# Mutating an antibody Fv against Arcobacter dinitrogenase

The target is dinitrogenase from Arcobacter, possibly just one domain of it.

Target sequence: MIAIPVKSEEENSNLLEEFGKAEYFALINNNKIEILKNEQKDTQEIANWLKDKNVNILISSALKENTFYTLKNNGIKVYCSQENKIKIDEILLKYADGELPILNKLSFLYQKV

Starting Fv, numbered sequentially along each chain: VH: QVQLVQSGAEVKKPGASVKVSCKASGYTFTFQYIHWVRQAPGQRLEWMGDIYFNKGNTGYNQKFKGRVTITRDTSASTAYMELSSLRSEDTAVYYCARGPGNYIASWGQGTLVTVSS VL: DIVMTQSPLSLPVTPGEPASISCRSRQSLLDSDGNNRLAWYLQKPGQSPQLLIYKASIRASGVPDRFSGSGSGTDFTLKISRVEAEDVGVYYCFQYLQSPVTFGGGTKLEIK

Computed backbone of the complex, before any changes:
């Protein structure tokens, strides 16, 4: 299952650049999309909540290093969008085509967060 | 990588119908538009219509409205374009293509449809 | 329908020289999200079209950096900084702001 932080409840909403402030998450499973309101208070609660939803892939903007490790420790792989003004259907196309870089520990050796 | 594979070339008589298939391999079409675009010999690209694969809602170029029907089979990851009441002017290569938000990111190999007496 | 007009219709170029292709729309292609809904395609001889540029200026994956797109609103340009033999084909601009989505008439790029 794929999760994407999004700006609104619209089925084809824009990616929300700031993961921790996301009011909504799009959950994509077996060709279905469900937009859920995020009521979690912090990154650890969000990561636990996503894990409980069987999310194993997050597609997001760049993340802070500690946020990445929180997600990784919950079994969630993180792919990074390189565009700020991008909708869910565009993100999923790029993911399917292998155009989104995966984040790993090497990604943070040279990044500011 | 997602690949779009179209059905083979067809030869038809005027007045017949043709149905071209377009199958995705790899990631599914669900959150993308599937477009149908044709190109007559030596002519420009001409958009015929599209389908949003998730909900099956369609849009058509008015030029073809009434003759073109676009459908999909979600379980088979396949889209279809049917063109009825064929004329010799309908001789063209017919492409399926996919993309988000109505722009086209990738194209099938094309299907030649020849309409001759 | 948003009419798309390209110029020139034919563009002979010596290898290694720059090329520039213009596309003009009757209506602004700038969307409410700040993106210009314009794309550029290349159709090489005997091939399916391939995406070069979307959102007026973003290169598709695998497209060489000698290709660049610019412009906003109604006026758009595709530039090739140094033309190579493999760049031969027909270039189409394409608007995807509103249905029906429409192509320009094409610009045939040829090697002199």
């Amino acid at each position: 299952m794929i999760a994407i932080p999004v700006k609104s409840e619209e089925e084809n909403s824009n990616l929300l650049e700031e993961f921790g402030k996301a009011e909504y998450f799009a959950l994509i499973n077996n060709n279905k999309i469900e937009i859920l309101k995020n009521e979690q208070k912090d990154t650890q609660e969000i990561a636990n909540w996503l894990k409980d939803k069987n999310v194993n892939i997050l597609i997001s903007s760049a993340l802070k290093e500690n946020t990445f490790y929180t997600l990784k420790n919950n079994g969630i792989k993180v792919y990074c969008s390189q565009e700020n003004k991008i909708k869910i259907d565009e993100i999923l196309l790029k993911y399917a085509d292998g155009e989104l870089p995966i984040l790993n520990k090497l990604s943070f050796l040279y990044q500011k967060v | 990588q997602v690949q779009l594979v179209q059905s083979g070339a067809e030869v038809k008589k005027p007045g017949a119908s043709v149905k071209v298939s377009c199958k995705a391999s790899g990631y599914t079409f669900t959150f993308q538009y599937i477009h149908w675009v044709r190109q007559a010999p030596g002519q420009r690209l001409e958009w015929m219509g599209d389908i949003y694969f998730n909900k099956g809602n369609t849009g058509y170029n008015q030029k073809f409205k009434g003759r073109v029907t676009i459908t999909r089979d979600t379980s088979a990851s396949t889209a279809y374009m049917e063109l009825s009441s064929l004329r010799s002017e309908d001789t063209a290569v017919y492409y399926c293509a996919r993309g988000p938000g109505n722009y086209i990111a990738s194209w099938g190999q094309g299907t030649l449809v020849t309409v001759s007496s | 329908d948003i009419v798309m007009t390209q110029s020139p219709l034919s563009l002979p170029v010596t290898p290694g020289e720059p090329a520039s292709i213009s596309c003009r729309s009757r209506q602004s292609l700038l969307d409410s999200d700040g993106n210009n809904r314009l794309a550029w395609y290349l159709q090489k001889p005997g091939q399916s079209p391939q995406l070069l540029i979307y959102k007026a200026s973003i290169r598709a994956s695998g497209v060489p950096d000698r290709f660049s797109g610019s412009g906003s609103g109604t006026d758009f340009t595709l530039k090739i900084s140094r033309v190579e033999a493999e760049d031969v084909g027909v270039y189409y601009c394409f608007q995807y702001l509103q249905s029906p989505v429409t192509f320009g008439g094409g610009t045939k790029l040829e090697i002199k």

Every structure and outcome here is a computed prediction, and nothing has been measured in the lab.

## 1. Heavy R98V/A105N

Heavy R98V/A105N gives a predicted loss against the starting design, our first template. In CDR-H3, R98 forms a salt bridge with target D97, and A105 rests against target L93. Valine cannot make that bridge, and asparagine brings a polar group to a hydrophobic spot. Either could be costly, but the variant cannot be placed reliably on the target, and the template stays.

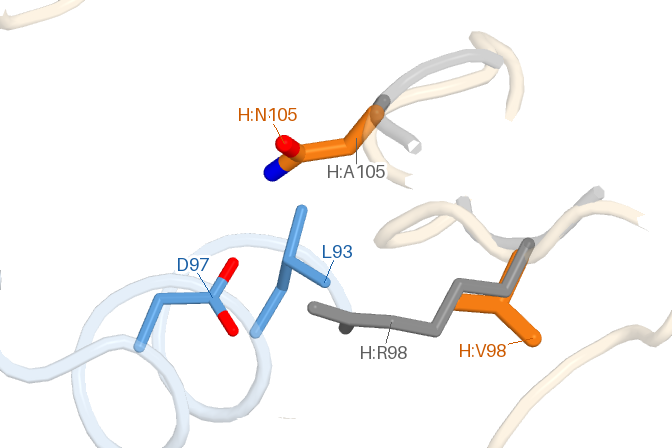
Heavy R98V/A105N is laid onto the earlier pose beside target L93 and D97, with old side chains gray, new ones orange and target residues blue. Throughout, dashed lines are the polar contacts of just the one model drawn; the text goes by what most predictions agree on, which may be fewer bonds.

## 2. Light D33W

Light D33W is a predicted loss and is dropped. D33, in CDR-L1, only grazes target K85, and the tryptophan variant's pose is uncertain. The lost negative charge or the added bulk may be responsible.

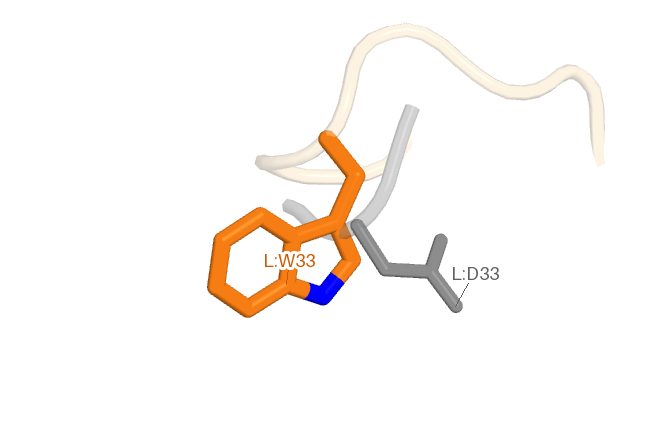
Light D33W is laid onto the earlier pose, with no target residue near enough to draw.

## 3. Light R37N

Light R37N brings a large predicted gain and becomes the template. Neither arginine nor asparagine at this CDR-L1 position has a steady contact with the target. Elsewhere, however, light N35 now lies against target K85, and light I58 against target E83. The effect seems indirect: removing a long, positive side chain may let the neighboring loops settle closer.

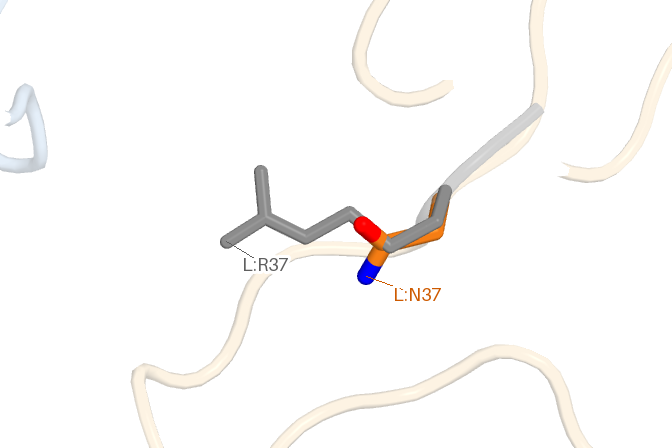
Light R37N is shown with no target residue within drawing range.

## 4. Heavy F31Y

With heavy F31Y comes a large predicted loss, so phenylalanine stays. F31, in CDR-H1, nestles among target I28, N30, N31, K32, I33 and L92. Tyrosine adds hydrogen bonds to the backbone of target N31 and K32 but gives up packing with I28, N30 and K32. This partly hydrophobic pocket appears to favor a plain nonpolar ring, even when a polar group finds partners there.

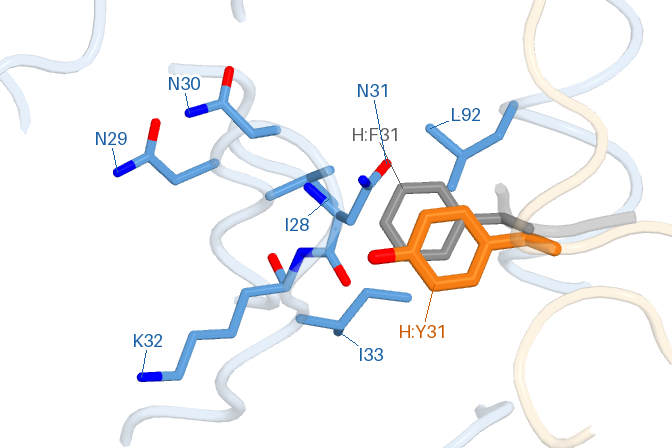
Heavy F31Y is shown among target I28, N29, N30, N31, K32, I33 and L92.

## 5. Light N35Y

Light N35Y produces a predicted loss and is set aside. Like the asparagine in CDR-L1, tyrosine lies against target K85, and it adds a hydrogen bond to that residue's backbone. Meanwhile light I58 loses contact with target E83. Accommodating the larger ring may cost more than the new bond returns.

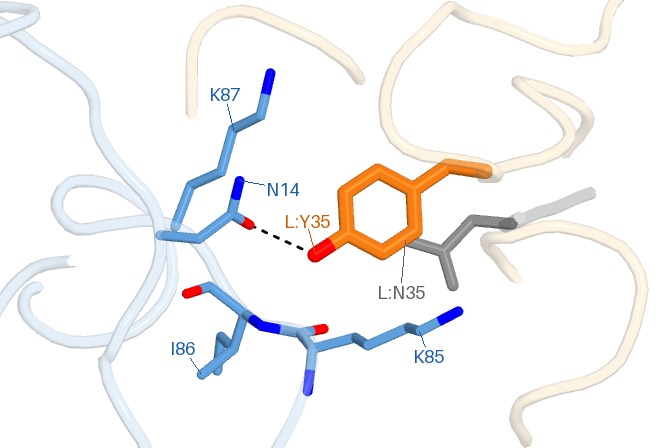
Light N35Y is shown near target N14, K85, I86 and K87.

## 6. Light I58T

The template stays after light I58T, a large predicted loss. I58, in CDR-L2, leans on target E83, whereas the smaller, more polar threonine makes no lasting contact. Light Y54 also stops packing against E83, and light N35 leaves target K85. Isoleucine probably supports this whole patch, a reminder that even glutamate offers carbon surface for packing.

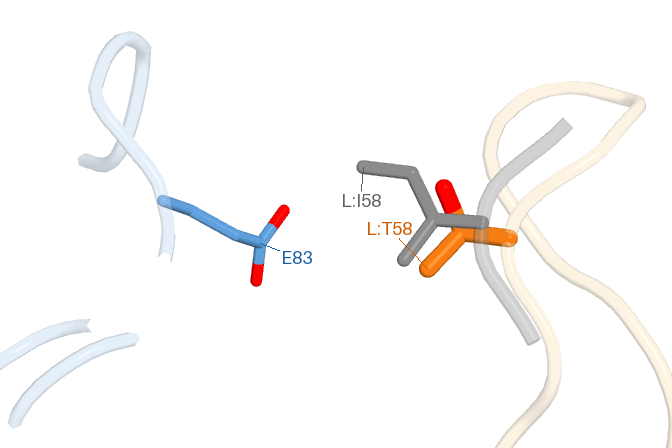
Light I58T is shown beside target E83.

## 7. Light Y54W

Light Y54W leads to a large predicted loss and is discarded. Though a framework residue, Y54 hydrogen-bonds to target E83 and K94 and also sits against E83. Tryptophan is bulkier and lacks the hydroxyl, which can both donate and accept hydrogen bonds. That is a plausible cause, although the variant has no dependable pose to confirm it.

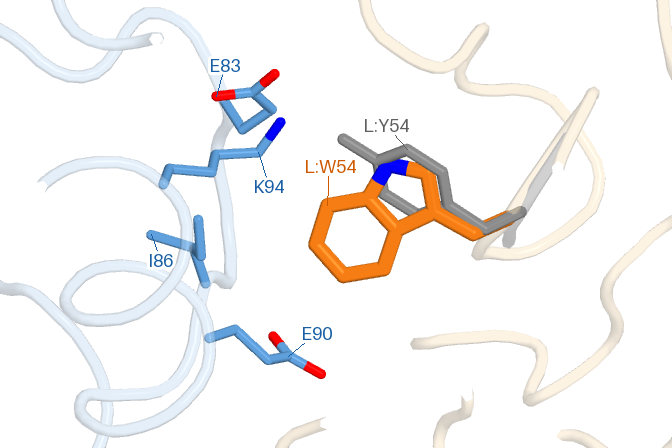
Light Y54W is shown with target E83, I86, E90 and K94.

## 8. Heavy F31Q/light Y54N

Heavy F31Q/light Y54N amounts to a large predicted loss, and neither is kept. Glutamine replaces the ring in the pocket around target I28, I33 and L92, while asparagine is probably too short to reach target E83 and K94 as tyrosine does. The binding mode becomes uncertain, and the two effects cannot be separated.

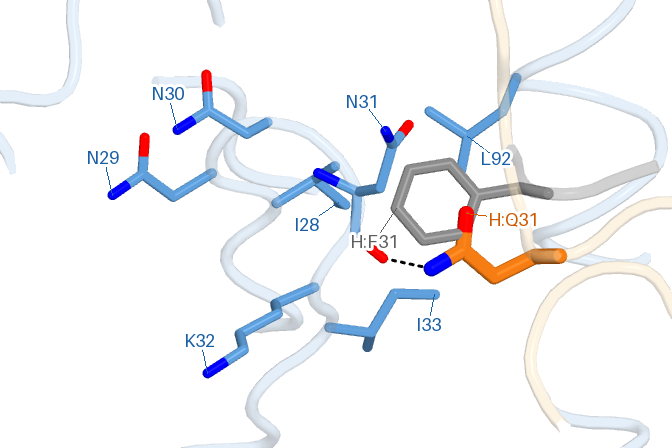
Heavy F31Q is shown among target I28, N29, N30, N31, K32, I33 and L92.

## 9. Heavy Y103D/light S61P

For heavy Y103D/light S61P the result is a large predicted loss, leaving the template unchanged. In the template, heavy Y103 in CDR-H3 lies against target E90, and light S61 in CDR-L2 against target E99. Aspartate could repel E90, and proline could constrain the light-chain backbone. With paired mutations and no trustworthy pose, both explanations remain tentative.

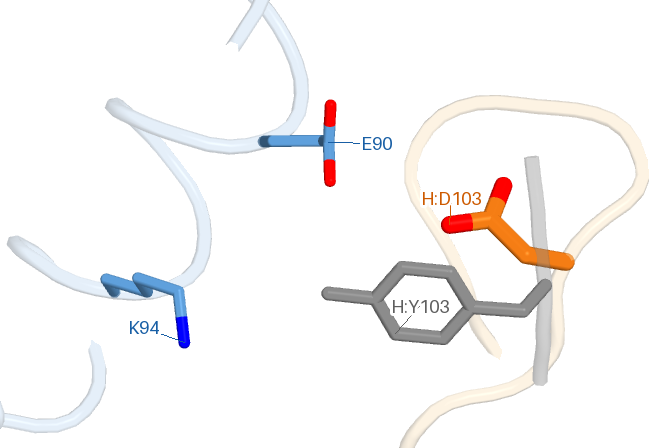
Heavy Y103D is laid onto the earlier pose near target E90 and K94.

## 10. Heavy G101K

Heavy G101K yields a predicted gain and joins the template. This CDR-H3 position hydrogen-bonds to target D89 through the backbone both before and after. Heavy P100 loses contact with target L93, and light N35 with target K85, so the contacts do not explain the gain. A positive charge may suit the acidic surface around target D89 and E90, although the lysine shows no salt bridge.

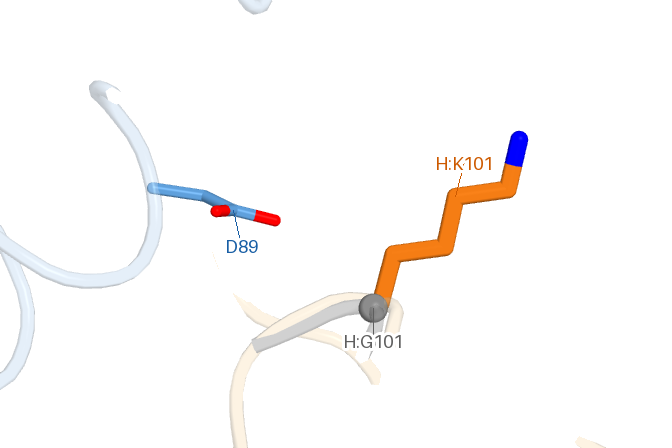
Heavy G101K is shown beside target D89.

## 11. Heavy F31Y/P100L

A large predicted loss follows heavy F31Y/P100L, and both are dropped. Tyrosine again adds hydrogen bonds to the target backbone, here from N29 through K32. In CDR-H3, leucine keeps proline's contacts with target D89 and E90 and also reaches L93. However, heavy K101 loses its backbone bond to D89, and heavy Y103 trades its hydrogen bond and packing with E90 for contact with L93. Since F31Y alone is already costly in trial 4, leucine's share is unclear.

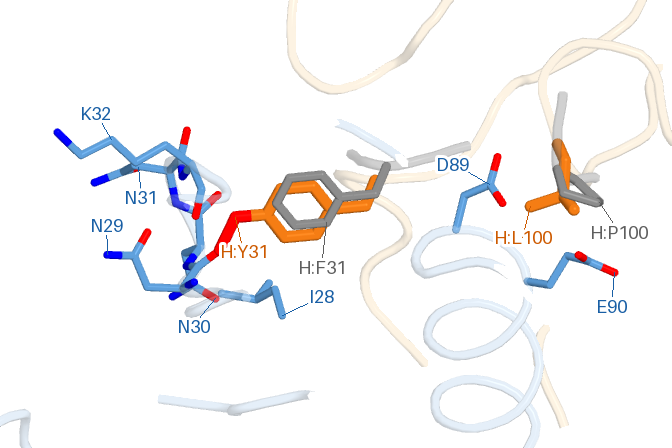
Heavy F31Y/P100L is shown with target I28, N29, N30, N31, K32, D89 and E90.

## 12. Heavy P100I/Y103H

Heavy P100I/Y103H registers a large predicted loss and is not carried forward. Isoleucine adds target L93 to proline's contacts with D89 and E90. Histidine gives up tyrosine's hydrogen bond and packing with E90 and merely brushes L93. As in trial 11, heavy K101 loses its backbone bond to D89. Proline's rigidity may hold CDR-H3 in shape for that bond, though neither trial changes P100 alone.

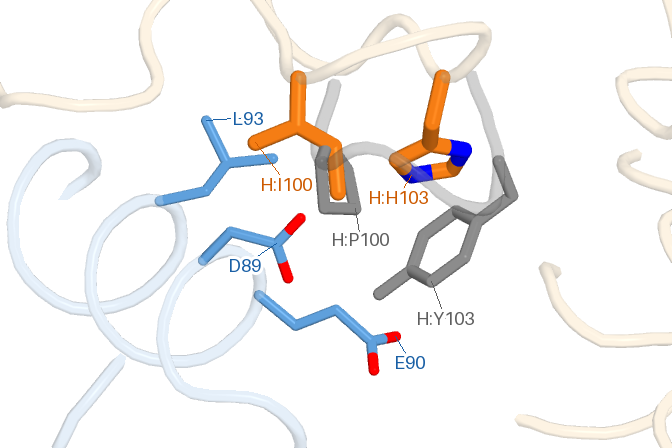
Heavy P100I/Y103H is shown with target D89, E90 and L93.

## 13. Light D33S

Light D33S comes out as a predicted loss, so aspartate remains. D33 makes glancing contact with target N14, K85 and K87, and serine retains this only with N14 and K85. Because a small neutral residue loses ground just as tryptophan does, the missing negative charge near the target lysines is a likelier common cause than size.

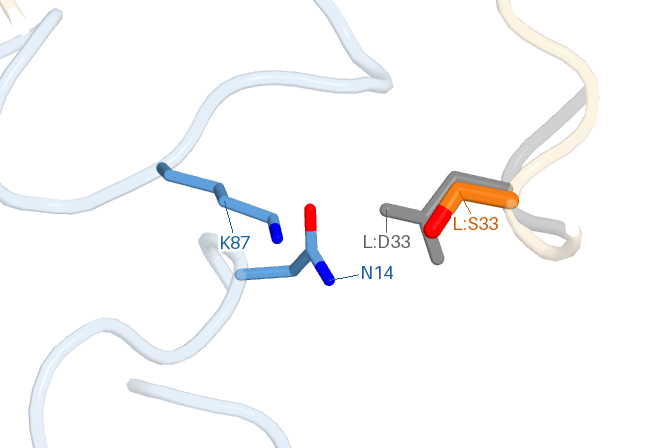
Light D33S is shown near target N14 and K87.

## 14. Light D33R

Light D33R causes a large predicted loss and is rejected. Arginine reverses the charge beside target K85 and K87, and the variant has no reliable placement. The series fits an electrostatic explanation: neutral replacements are unfavorable, and a positive one is more so.

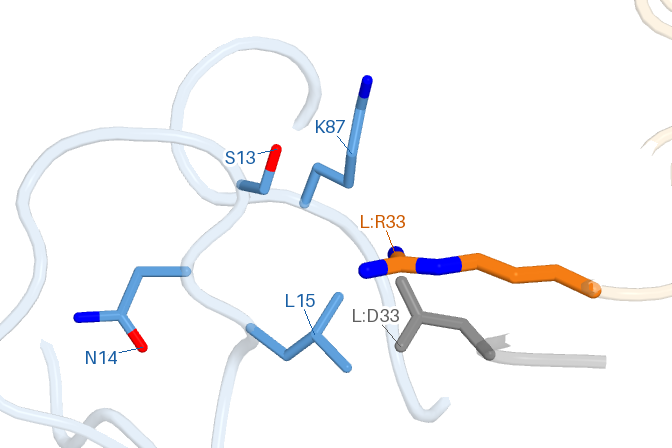
Light D33R is shown near target S13, N14, L15 and K87.

## 15. Heavy Q32F/A105I

Heavy Q32F/A105I delivers a predicted gain, and both enter the template. In CDR-H1, Q32 rests against target L93, which phenylalanine only skims. At CDR-H3 position 105, alanine and isoleucine both touch L93 faintly. The larger changes lie elsewhere. Heavy F29 gains packing with target I2, L92 and Y95, while heavy Y27, F31 and P100 lose contact with target A96, N30 and D89, respectively. The bulkier hydrophobic pair may reseat CDR-H1 to bring F29 into play, but neither mutation can be credited alone.

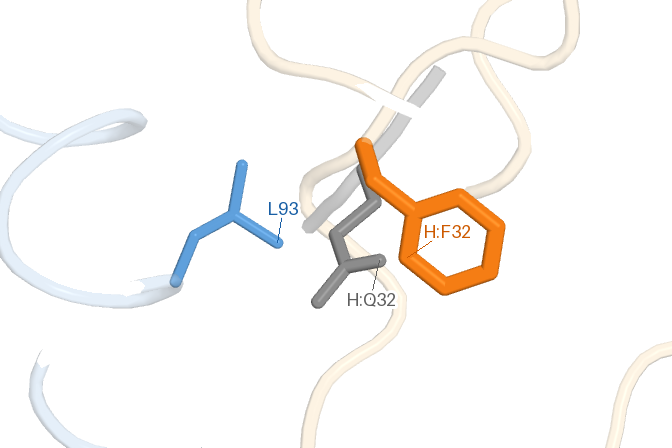
Heavy Q32F is shown beside target L93.

## 16. Heavy T28I/F29L

Heavy T28I/F29L leaves the prediction essentially unchanged and is not adopted. In CDR-H1, T28 is only in passing contact with target N31 and A96, whereas isoleucine sits firmly against A96. Leucine keeps F29's contact with target L92 but loses I2, I28 and Y95, and heavy F32 settles against target L93. The added and lost packing may roughly cancel.

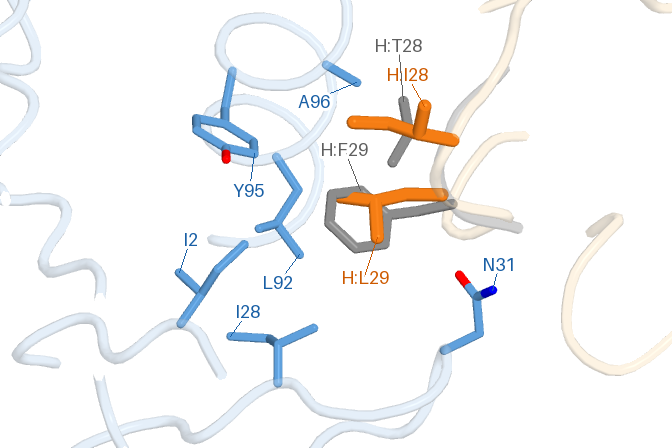
Heavy T28I/F29L is shown with target I2, I28, N31, L92, Y95 and A96.

## The resulting design

The best design is the template from trial 15, carrying light R37N and heavy Q32F/G101K/A105I. It represents a large predicted gain over the start, and its interface is modelled with confidence.

Final Fv: VH: QVQLVQSGAEVKKPGASVKVSCKASGYTFTFFYIHWVRQAPGQRLEWMGDIYFNKGNTGYNQKFKGRVTITRDTSASTAYMELSSLRSEDTAVYYCARGPKNYIISWGQGTLVTVSS VL: DIVMTQSPLSLPVTPGEPASISCRSRQSLLDSDGNNNLAWYLQKPGQSPQLLIYKASIRASGVPDRFSGSGSGTDFTLKISRVEAEDVGVYYCFQYLQSPVTFGGGTKLEIK

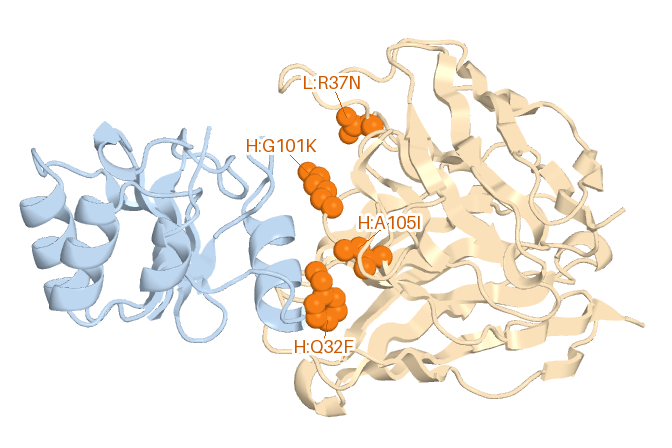
The final complex shows the target in pale blue and the binder in pale orange, with side chains that differ from the start as orange spheres.

## What this target wants

The predictions favor nonpolar side chains on the patch formed by target I2, I28, I33, L92 and Y95. Heavy F31 is best left as phenylalanine, since even an added hydroxyl is costly. Heavy F29 extends this packing, though leucine is tolerated there alongside T28I. Hydrophobic residues at heavy 32 and 105, near target L93, are favored as a pair.

Along target D89, E90 and D97, the predictions favor a basic CDR-H3 with its shape preserved. Heavy K101 bonds to D89 through the backbone, Y103 hydrogen-bonds to E90, R98 pairs with D97, and P100 lies against E90 and L93. The evidence for keeping R98, P100 and Y103 comes only from paired mutations.

On the light chain, the predictions favor tyrosine at 54 for target E83 and K94, isoleucine at 58 against E83, and asparagine at 35 against K85. They also prefer aspartate at 33, near target N14, K85 and K87, and asparagine over arginine at 37. Light K55 forms salt bridges with target E83 and E90, as heavy K55 does with target E11, but neither is tested by mutation.

The changes to avoid are polar groups at heavy 31, loss or reversal of charge at light 33, bulkier rings at light 35 and 54, and a smaller, polar residue at light 58. Above all, the predictions favor mutations that leave the surrounding interface well seated, since a new hydrogen bond can cost more in packing than it returns.